# Designing a minibinder against the CRISPR protein Cse2/CasB

The target was Cse2/CasB from Streptomycetaceae, a subunit of the Cascade surveillance complex in type I-E CRISPR systems. The sequence used may represent one domain of the protein.

Target sequence: MTITPTMTGADASQPRRDRGPAAERLPDHRLVAHATGRYIARIQPQYLSNTSSAVAELARLRRGAGKRVHQVQDLWGIGGTEELARLLDGRDEFIRPAFAEEAVFLASTLWALHQQSCRDAGMHDRRQNLGGAVRTLIRLKGASAEDEEDSPLRKRLVRAGTAESLDSVAVRLREIVLLLRGAREPLDYARLAGQLYRWQHRPDRAGVQREWGREFHLAAVTGKGRPGSVHDTGDTGKAGDAVDRALTPDEEYGGYAAGE

The starting design was an 84-residue minibinder: MRGFFDFEDLGLDIDELLDDGSTVDQLERHFRIVSRKYFSVLDRYFKAIKEGASEETLEEYRDALEFLRELWEELYERWRRARR

Structure prediction before any mutation:
Amino acid sequence: MTITPTMTGADASQPRRDRGPAAERLPDHRLVAHATGRYIARIQPQYLSNTSSAVAELARLRRGAGKRVHQVQDLWGIGGTEELARLLDGRDEFIRPAFAEEAVFLASTLWALHQQSCRDAGMHDRRQNLGGAVRTLIRLKGASAEDEEDSPLRKRLVRAGTAESLDSVAVRLREIVLLLRGAREPLDYARLAGQLYRWQHRPDRAGVQREWGREFHLAAVTGKGRPGSVHDTGDTGKAGDAVDRALTPDEEYGGYAAGE
Amino acid sequence: MRGFFDFEDLGLDIDELLDDGSTVDQLERHFRIVSRKYFSVLDRYFKAIKEGASEETLEEYRDALEFLRELWEELYERWRRARR
Repeated sequence: MTITPTMTGADASQPRRDRGPAAERLPDHRLVAHATGRYIARIQPQYLSNTSSAVAELARLRRGAGKRVHQVQDLWGIGGTEELARLLDGRDEFIRPAFAEEAVFLASTLWALHQQSCRDAGMHDRRQNLGGAVRTLIRLKGASAEDEEDSPLRKRLVRAGTAESLDSVAVRLREIVLLLRGAREPLDYARLAGQLYRWQHRPDRAGVQREWGREFHLAAVTGKGRPGSVHDTGDTGKAGDAVDRALTPDEEYGGYAAGE
Repeated sequence: MRGFFDFEDLGLDIDELLDDGSTVDQLERHFRIVSRKYFSVLDRYFKAIKEGASEETLEEYRDALEFLRELWEELYERWRRARR
């Protein structure tokens, strides 16, 4: 493996770390997920404890759920936008501001809609992704495993990912979230925020669509819809630390999870 | 305290950032600089809200944030085209 030194000044041997912004410096959706997760981890336990400020915060989030990008200024300070700003202050990151704010806001307002009126269980839970949540809904309606692939609800998930605009994604996700709320089934809103950030980048959109489909498929294999539905192992190891291992600089961030 | 926030005081050289002769490498640096400033100004905006800044001051922050967002998008678009 001799690197030919026939460098045309263009560095034919270009180190992969000089891949340019398209390959390496695209905005990191993980920071968007992290900001959203930190925001919800702070508020959700307070809401479950009926703290007046948290109840008011969720009410504000729900009232903001119809706002658009050009109206972001009216809603700055609600949802995870403050956490995003604090996390990124002083950092040299390649984050597309409009996409980051939209993703955090949409995920946070969907979480508030999901959590509404539920005071005995957190509806944000890092152990359940979107595809798995949809599969859980299908199983609760009594579908067999093969019928799950043909479910109208799976088609709704696919249509959310193939929408033409973020507004259409939001409408279609809201319908899924309302079904999750009725079934009291949780969802990882931090992961969703990162996916929504990526979805807004057209080149990454197909990847998000595939990820939601894979989440749905993997839930069938693992029986992920109910802990212990397969073997009563209680926890599937991965959910226990995967997000926080990847994102956890400290245990306080997992503080919302400390209520686990 | 009104007027302490001044996005011009954040050290952005707008004429340099928008120079039509910018190379791909310069554009990469430019939208990174703008992104960093955007989130710094955003953090200051939330602090100003908590400190009870006037609506006029908060509007100045919002105007600066909108400008920085648009600048970032312009620089990113130029970079994408220069790569092609």

The site combined helical surface with an exposed loop running from target Asp89 to Arg96. It offered nonpolar side chains, including Leu84, Leu88, Phe94 and Pro97, among charged ones such as Glu82, Asp89, Arg96 and Glu101. The binder met it with its second and third helices.

All structures and binding effects described here came from computation, not experiment. Each mutant was made from, and compared with, the parent sequence, meaning the best design up to that point.

## F31A and W79Y

With F31A and W79Y, predicted binding was greatly improved. Binder Phe31, on the second helix, had packed against target Phe94, and the much smaller alanine still did. On the third helix, Trp79 had made no lasting contact, whereas Tyr79 also reached Phe94.

The pose shifted, bringing binder Glu28 against Phe94 and letting binder Trp72 hydrogen-bond to the backbone of target Ile95, although binder Arg69 lost its salt bridge to target Glu101. Trimming one ring may have let the exposed Phe94 settle between the helices, but neither replacement was tested alone. This mutant became the parent sequence.

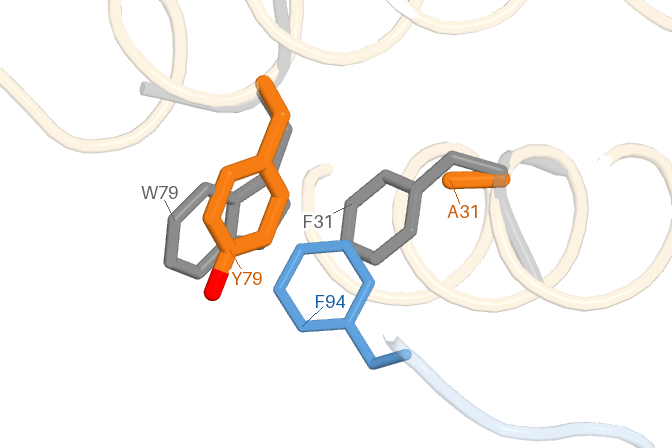
F31A and W79Y beside target Phe94, with the old binder laid onto the new pose, old side chains in gray, new ones in orange and target residues in blue. The close-ups each come from a single predicted structure, whose polar contacts are dashed; the discussion ignores those that don't recur across predictions.

## F4Y and F39M

Combining F4Y with F39M was predicted to be strongly deleterious. Binder Phe4, in a loop, had no stable contact, but Phe39 on the second helix had covered target Leu84, Ala85, Leu88, Ile95 and Pro97. The mutant could not be placed reliably on the target, so its contacts were unknown. Flexible methionine may fill this nonpolar patch less well than a broad, rigid ring, though F4Y could also have contributed.

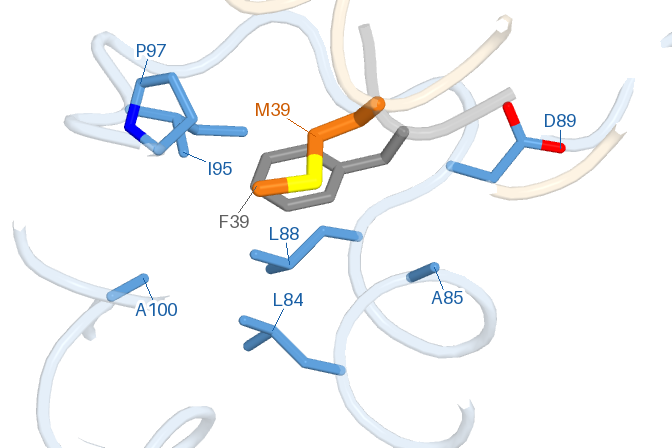
F39M with target Leu84, Ala85, Leu88, Ile95 and Pro97 among the residues drawn.

## I33F and Y38H

Predicted binding was essentially unchanged by I33F and Y38H, both on the second helix. Binder Ile33 had only grazed target Asp92, while Phe33 packed against target Met7 in a shifted pose. Binder Tyr38 had rested on target Pro97 and Glu101 and hydrogen-bonded to the latter. Histidine, also a polar ring, kept that bond and the proline contact but no longer packed on Glu101, which regained its salt bridge with binder Arg69. The parent sequence was retained.

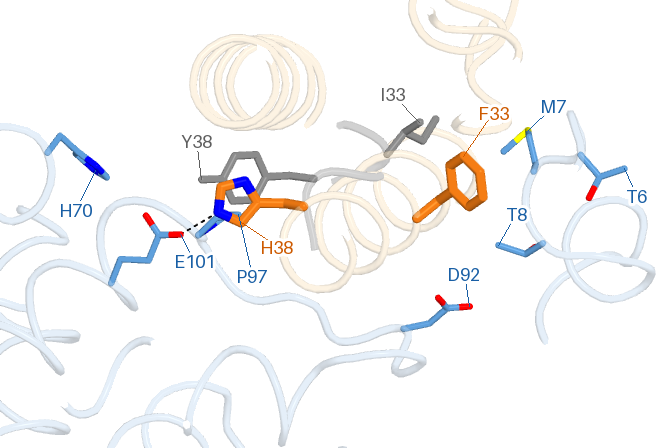
Y38H and I33F, with target residues including Met7, Asp92, Pro97 and Glu101.

## R32H and Y79F

The mutant carrying R32H and Y79F was a far poorer predicted binder. Arg32, on the binder's second helix, had lain along target Asp92, Glu93 and Phe94 and hydrogen-bonded to the Asp92 backbone. Binder Tyr79 had packed on Phe94. No dependable pose emerged for the mutant. Histidine is shorter than arginine and usually uncharged, so it plausibly suited this acidic loop less well, but the loss of the tyrosine hydroxyl may have mattered too.

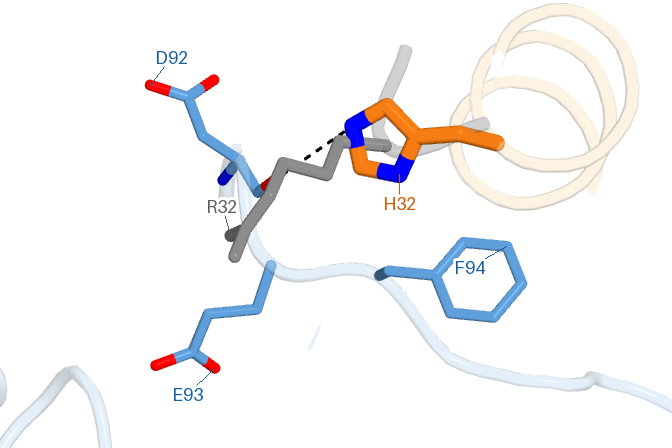
R32H beside target Asp92, Glu93 and Phe94.

## F4Y, S40A and R69E

Computed binding went down sharply with F4Y, S40A and R69E. Binder position 4 made no persistent contact with either ring. On the second helix, Ser40 had hydrogen-bonded to target Asp89, which alanine, lacking a hydroxyl, merely brushed. On the third, Arg69 had packed against target His70 and Ala98. In the shifted pose, Glu69 left His70 but kept Ala98, bonded to its backbone and formed a salt bridge with target Arg96.

These new polar contacts did not rescue the mutant. The missing serine bond or an extra negative charge near target Glu101 might have been responsible.

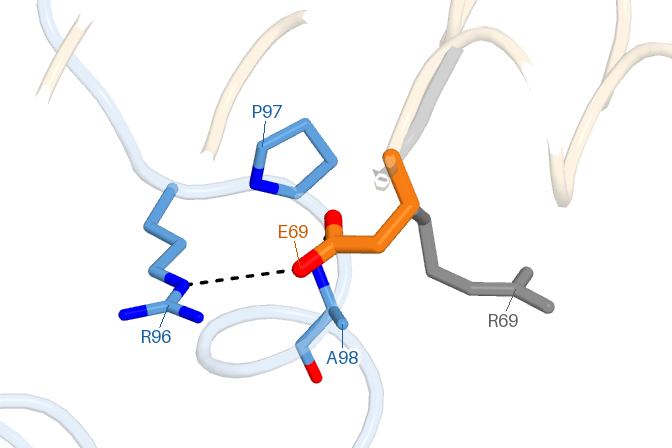
R69E with target Arg96, Pro97 and Ala98, the old binder laid onto the new pose.

## A31H and R69N

Together, A31H and R69N were predicted to diminish binding severely. In the parent sequence, binder Ala31 touched target Phe94, and binder Arg69 reached target His70 and Ala98. The mutant's placement was too uncertain to show what became of these contacts. Histidine may have crowded Phe94, consistent with the earlier gain when position 31 shrank, while asparagine lacked arginine's reach and charge.

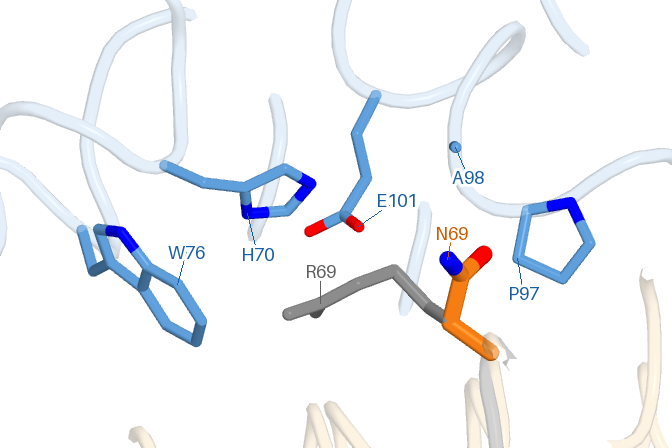
R69N laid onto the earlier design's pose, with target His70, Trp76, Pro97, Ala98 and Glu101.

## F4R and S40L

Predicted binding was reduced by F4R and S40L. Binder position 4 again made no stable contact, and Leu40 lost the hydrogen bond that serine had donated to target Asp89. As the pose shifted, binder Leu42 and Phe46 came away from target Ala85. Binder Asp43 traded one unfavorable acidic neighbor, target Asp89, for another, Glu82, while binder Arg69 recovered its salt bridge to target Glu101.

Both nonpolar replacements of Ser40 had accompanied losses, suggesting that its hydroxyl helped in this parent sequence. Both, however, came with a change at position 4.

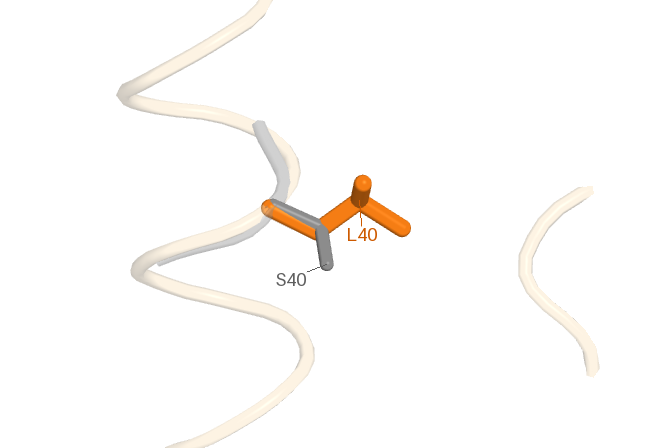
S40L with the old binder laid onto the new pose and no target residue near enough to draw.

## Q26E, S35A and D43H

The second-helix replacements Q26E, S35A and D43H were predicted to boost binding. Binder position 26 had no regular contact before or after. Ser35 had hydrogen-bonded to the backbone of target Ile95, whereas alanine only skimmed target Glu93, Ile95 and Pro97. Binder Asp43 had sat near the like charge of target Asp89. His43 instead hydrogen-bonded to Asp89 and packed against it and target Ala85 and Arg86.

The pose moved, and binder Arg62 left target Gln73. Turning a repulsion into a hydrogen bond was the likeliest source of the gain, though D43H was not isolated. All three replacements entered the parent sequence.

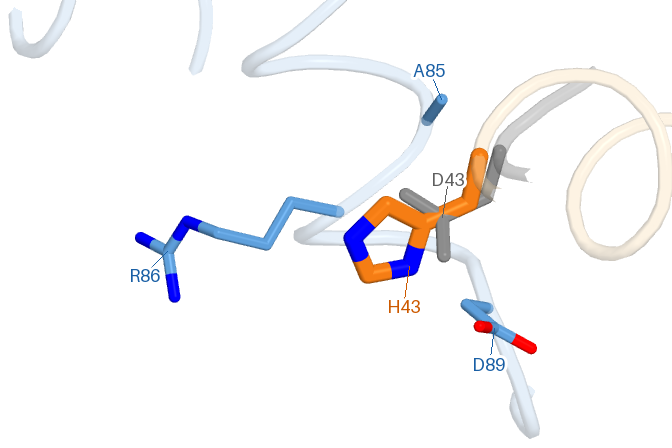
D43H with target Ala85, Arg86 and Asp89.

## V24A and Y38H

The pairing of V24A and Y38H was predicted to be neutral. Binder position 24, on the second helix, made no sustained contact as valine or alanine. His38 again kept tyrosine's packing on target Pro97 and its hydrogen bond to target Glu101, while giving up the packing on Glu101. The returning salt bridge from binder Arg69 may have compensated. Neither replacement was carried forward.

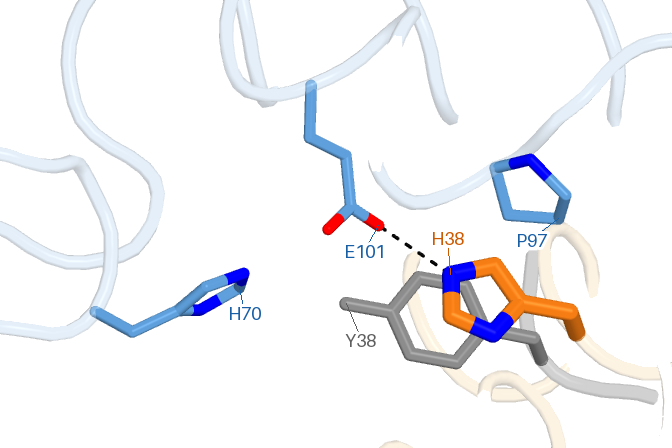
Y38H with target His70, Pro97 and Glu101.

## I33L and Y76S

Introducing I33L and Y76S gave a poorer predicted binder. Leucine at binder position 33 grazed target Asp92 just as isoleucine had. Tyr76, on the binder's third helix, had packed against target Phe94 and Arg96, and serine reached neither. A ring can lie against both an aromatic side chain and an arginine, so its removal probably explained the loss. Contacts gained elsewhere, including binder Ser40 with target Asp89 and binder Phe46 with target Trp76, did not make up the difference.

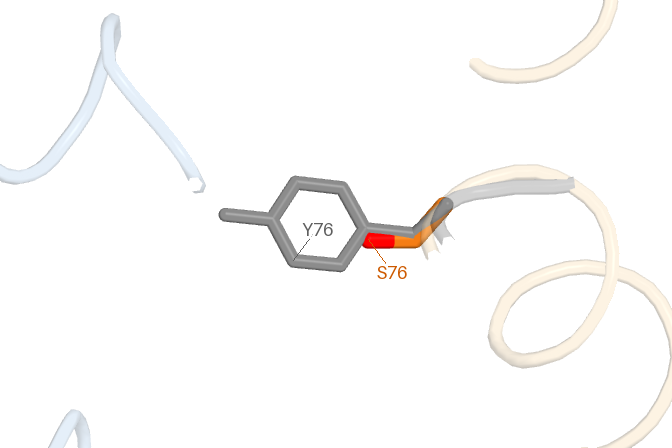
Y76S with the old binder laid onto the new pose, where no target residue lies close enough to be shown.

## R32E, Y38L and R62N

With R32E, Y38L and R62N, computed binding went down steeply. No credible pose was found. Glutamate at binder position 32 would have faced the acidic target Asp92 and Glu93, where arginine had lain, and Leu38 could not have reproduced tyrosine's hydrogen bond to target Glu101. Binder Arg62, on the third helix, no longer had a stable contact in the parent sequence, making the other two replacements the stronger suspects.

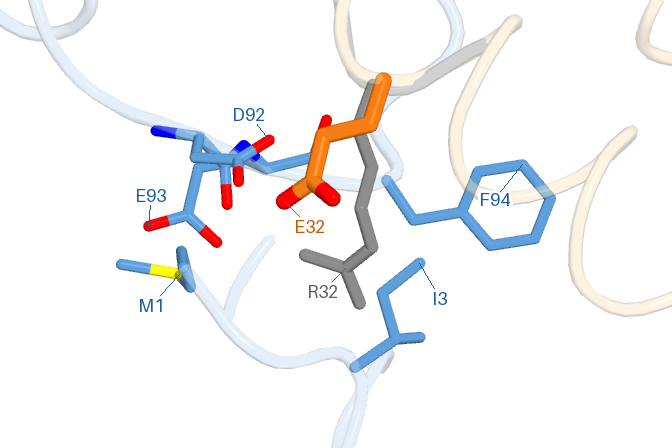
R32E laid onto the earlier design's pose, with target Met1, Ile3, Asp92, Glu93 and Phe94.

## L17M, Y38H and L75I

The combination of L17M, Y38H and L75I left predicted binding about where it was. Binder positions 17 and 75, on the first and third helices, did not engage the target in either form. His38 preserved the contact with target Pro97 and the bond to target Glu101. The pose shifted, adding packing between binder Leu42 and target Trp76 and restoring the bridge from binder Arg69 to Glu101, without net benefit. The parent sequence stayed.

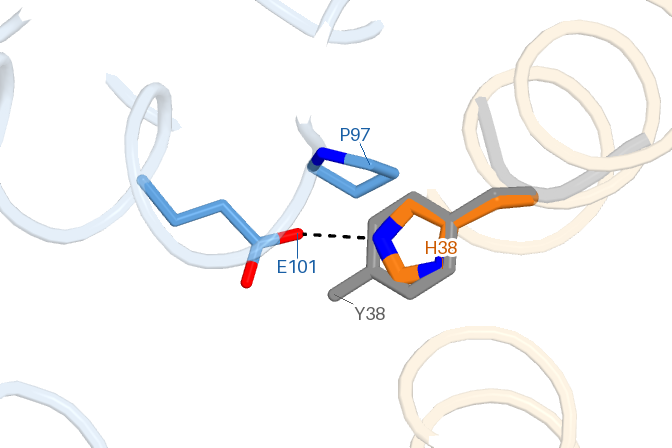
Y38H with target Pro97 and Glu101, the old binder laid onto the new pose.

## Y38H and R84Q

Y38H with R84Q was neither a better nor a poorer predicted binder. Position 84, the binder's last residue, had no lasting target contact with or without its charge. His38 took over tyrosine's roles at target Pro97 and as hydrogen-bond partner of Glu101, and binder Arg69 again paired with that glutamate. The mutant was not adopted.

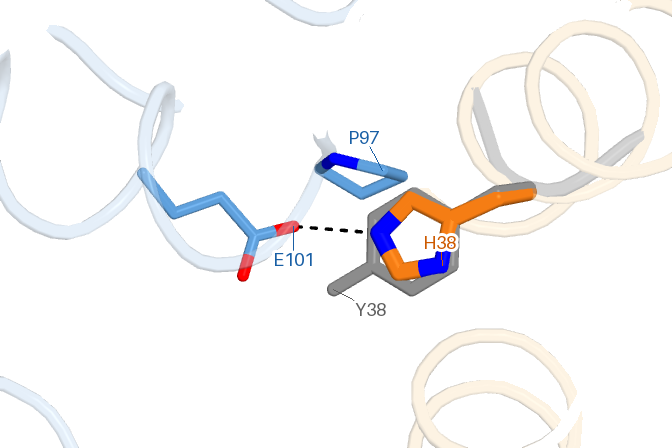
Target Pro97 and Glu101 beside Y38H, with the old binder laid onto the new pose.

## L27Y and Y38H

Computed binding held level with L27Y and Y38H. Even a large tyrosine at binder position 27, on the second helix, found no stable target contact. His38 once more touched target Pro97 and bonded to Glu101, accompanied by the salt bridge from binder Arg69. Its tolerance alongside so many different replacements suggested that either polar ring could serve here. The parent sequence kept Leu27 and Tyr38.

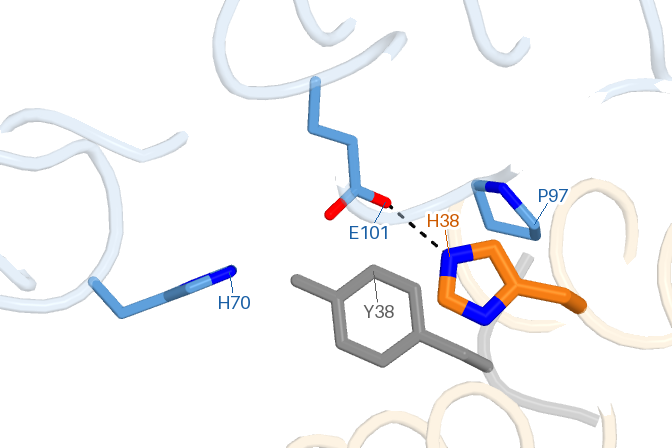
Y38H near target His70, Pro97 and Glu101.

## R36Q, E73I and Y79A

The set of R36Q, E73I and Y79A was predicted to be deleterious. On the binder's second helix, Arg36 had packed on target Gly90 and Arg91, whereas glutamine bonded to the target Asp92 backbone. On the third, Glu73 had formed a salt bridge with target Arg96, which isoleucine exchanged for packing on target Ala98. Binder Tyr79 had covered target Phe94 and, in this parent sequence, hydrogen-bonded to target Arg25; alanine did neither.

Binder Ala35 and Phe39 gained some packing, but binder Glu28 left Phe94 and binder Arg32 left Asp92. The loss probably reflected a looser grip on the loop, with no single replacement identifiable as the cause.

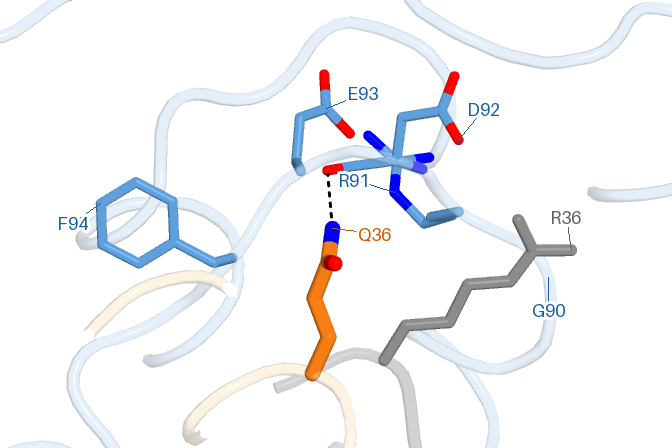
R36Q with target Gly90, Arg91, Asp92, Glu93 and Phe94.

## Y38M and E73Q

Predicted binding was greatly reduced by Y38M and E73Q. Binder Met38 still packed on target Pro97 but, unlike tyrosine or histidine, offered no hydrogen bond to target Glu101. Uncharged Gln73 lost the salt bridge that binder Glu73 had made with target Arg96.

The pose shifted. Binder Arg32 and Ala35 settled against target Ile95, but binder Glu28 and Ala31 lost target Phe94, and Arg32 lost its bond to the target Asp92 backbone. The polar contacts at positions 38 and 73 may have helped hold the helices in register, although their contributions could not be separated.

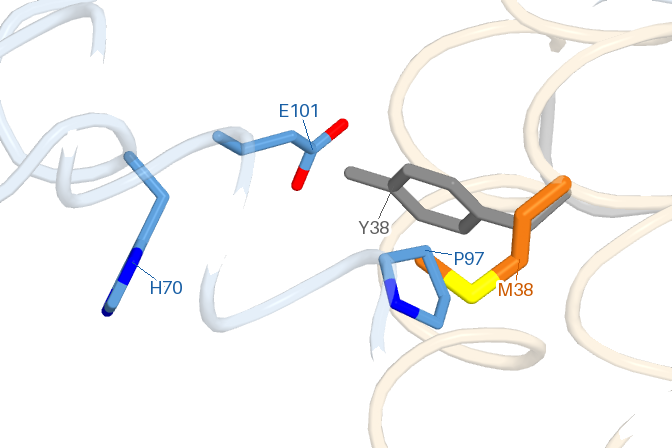
Y38M with target His70, Pro97 and Glu101.

## The final design

The best design carried Q26E, F31A, S35A, D43H and W79Y. It was a far better predicted binder than the starting design, and its interface was modelled with confidence.

Final sequence: MRGFFDFEDLGLDIDELLDDGSTVDELERHARIVARKYFSVLHRYFKAIKEGASEETLEEYRDALEFLRELWEELYERYRRARR

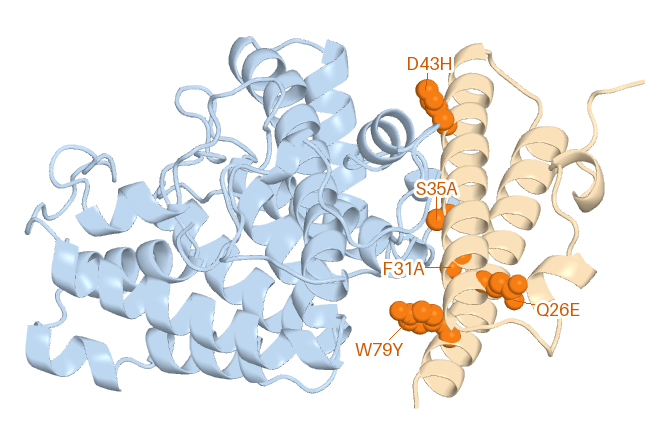
The whole final complex, with the target in pale blue, the binder in pale orange and side chains that differ from the start as orange spheres.

## What this target wants from a binder

The predictions favored enclosing target Phe94 between two helices, with a small side chain at binder position 31, tyrosines at 76 and 79, and further packing from Glu28 and Trp72. They also favored keeping binder Phe39 over target Leu84, Leu88 and Pro97. Binder Leu42 and Phe46 extended that packing toward target Ala85 and Thr81, though neither was varied.

Around this core, the favored designs matched the target's polar groups. Binder Arg32 lay along target Asp92 and Glu93, binder Glu73 paired with target Arg96, and the untested binder Lys50 paired with target Glu82. Position 38 suited a hydrogen-bonding ring, tyrosine or histidine, facing target Glu101. Position 43 suited histidine beside target Asp89, and position 69 suited arginine reaching target His70 and Ala98.

The predictions argued against acidic side chains at binder positions 32, 43 and 69, bulk at 31, nonpolar side chains at 38, and removing the charge at 73 or the rings at 39, 76 and 79. Every mutant that changed Phe4 also fared worse, for no reason visible in that residue's contacts. Because replacements always came in combination, these preferences remain inferences from computed complexes.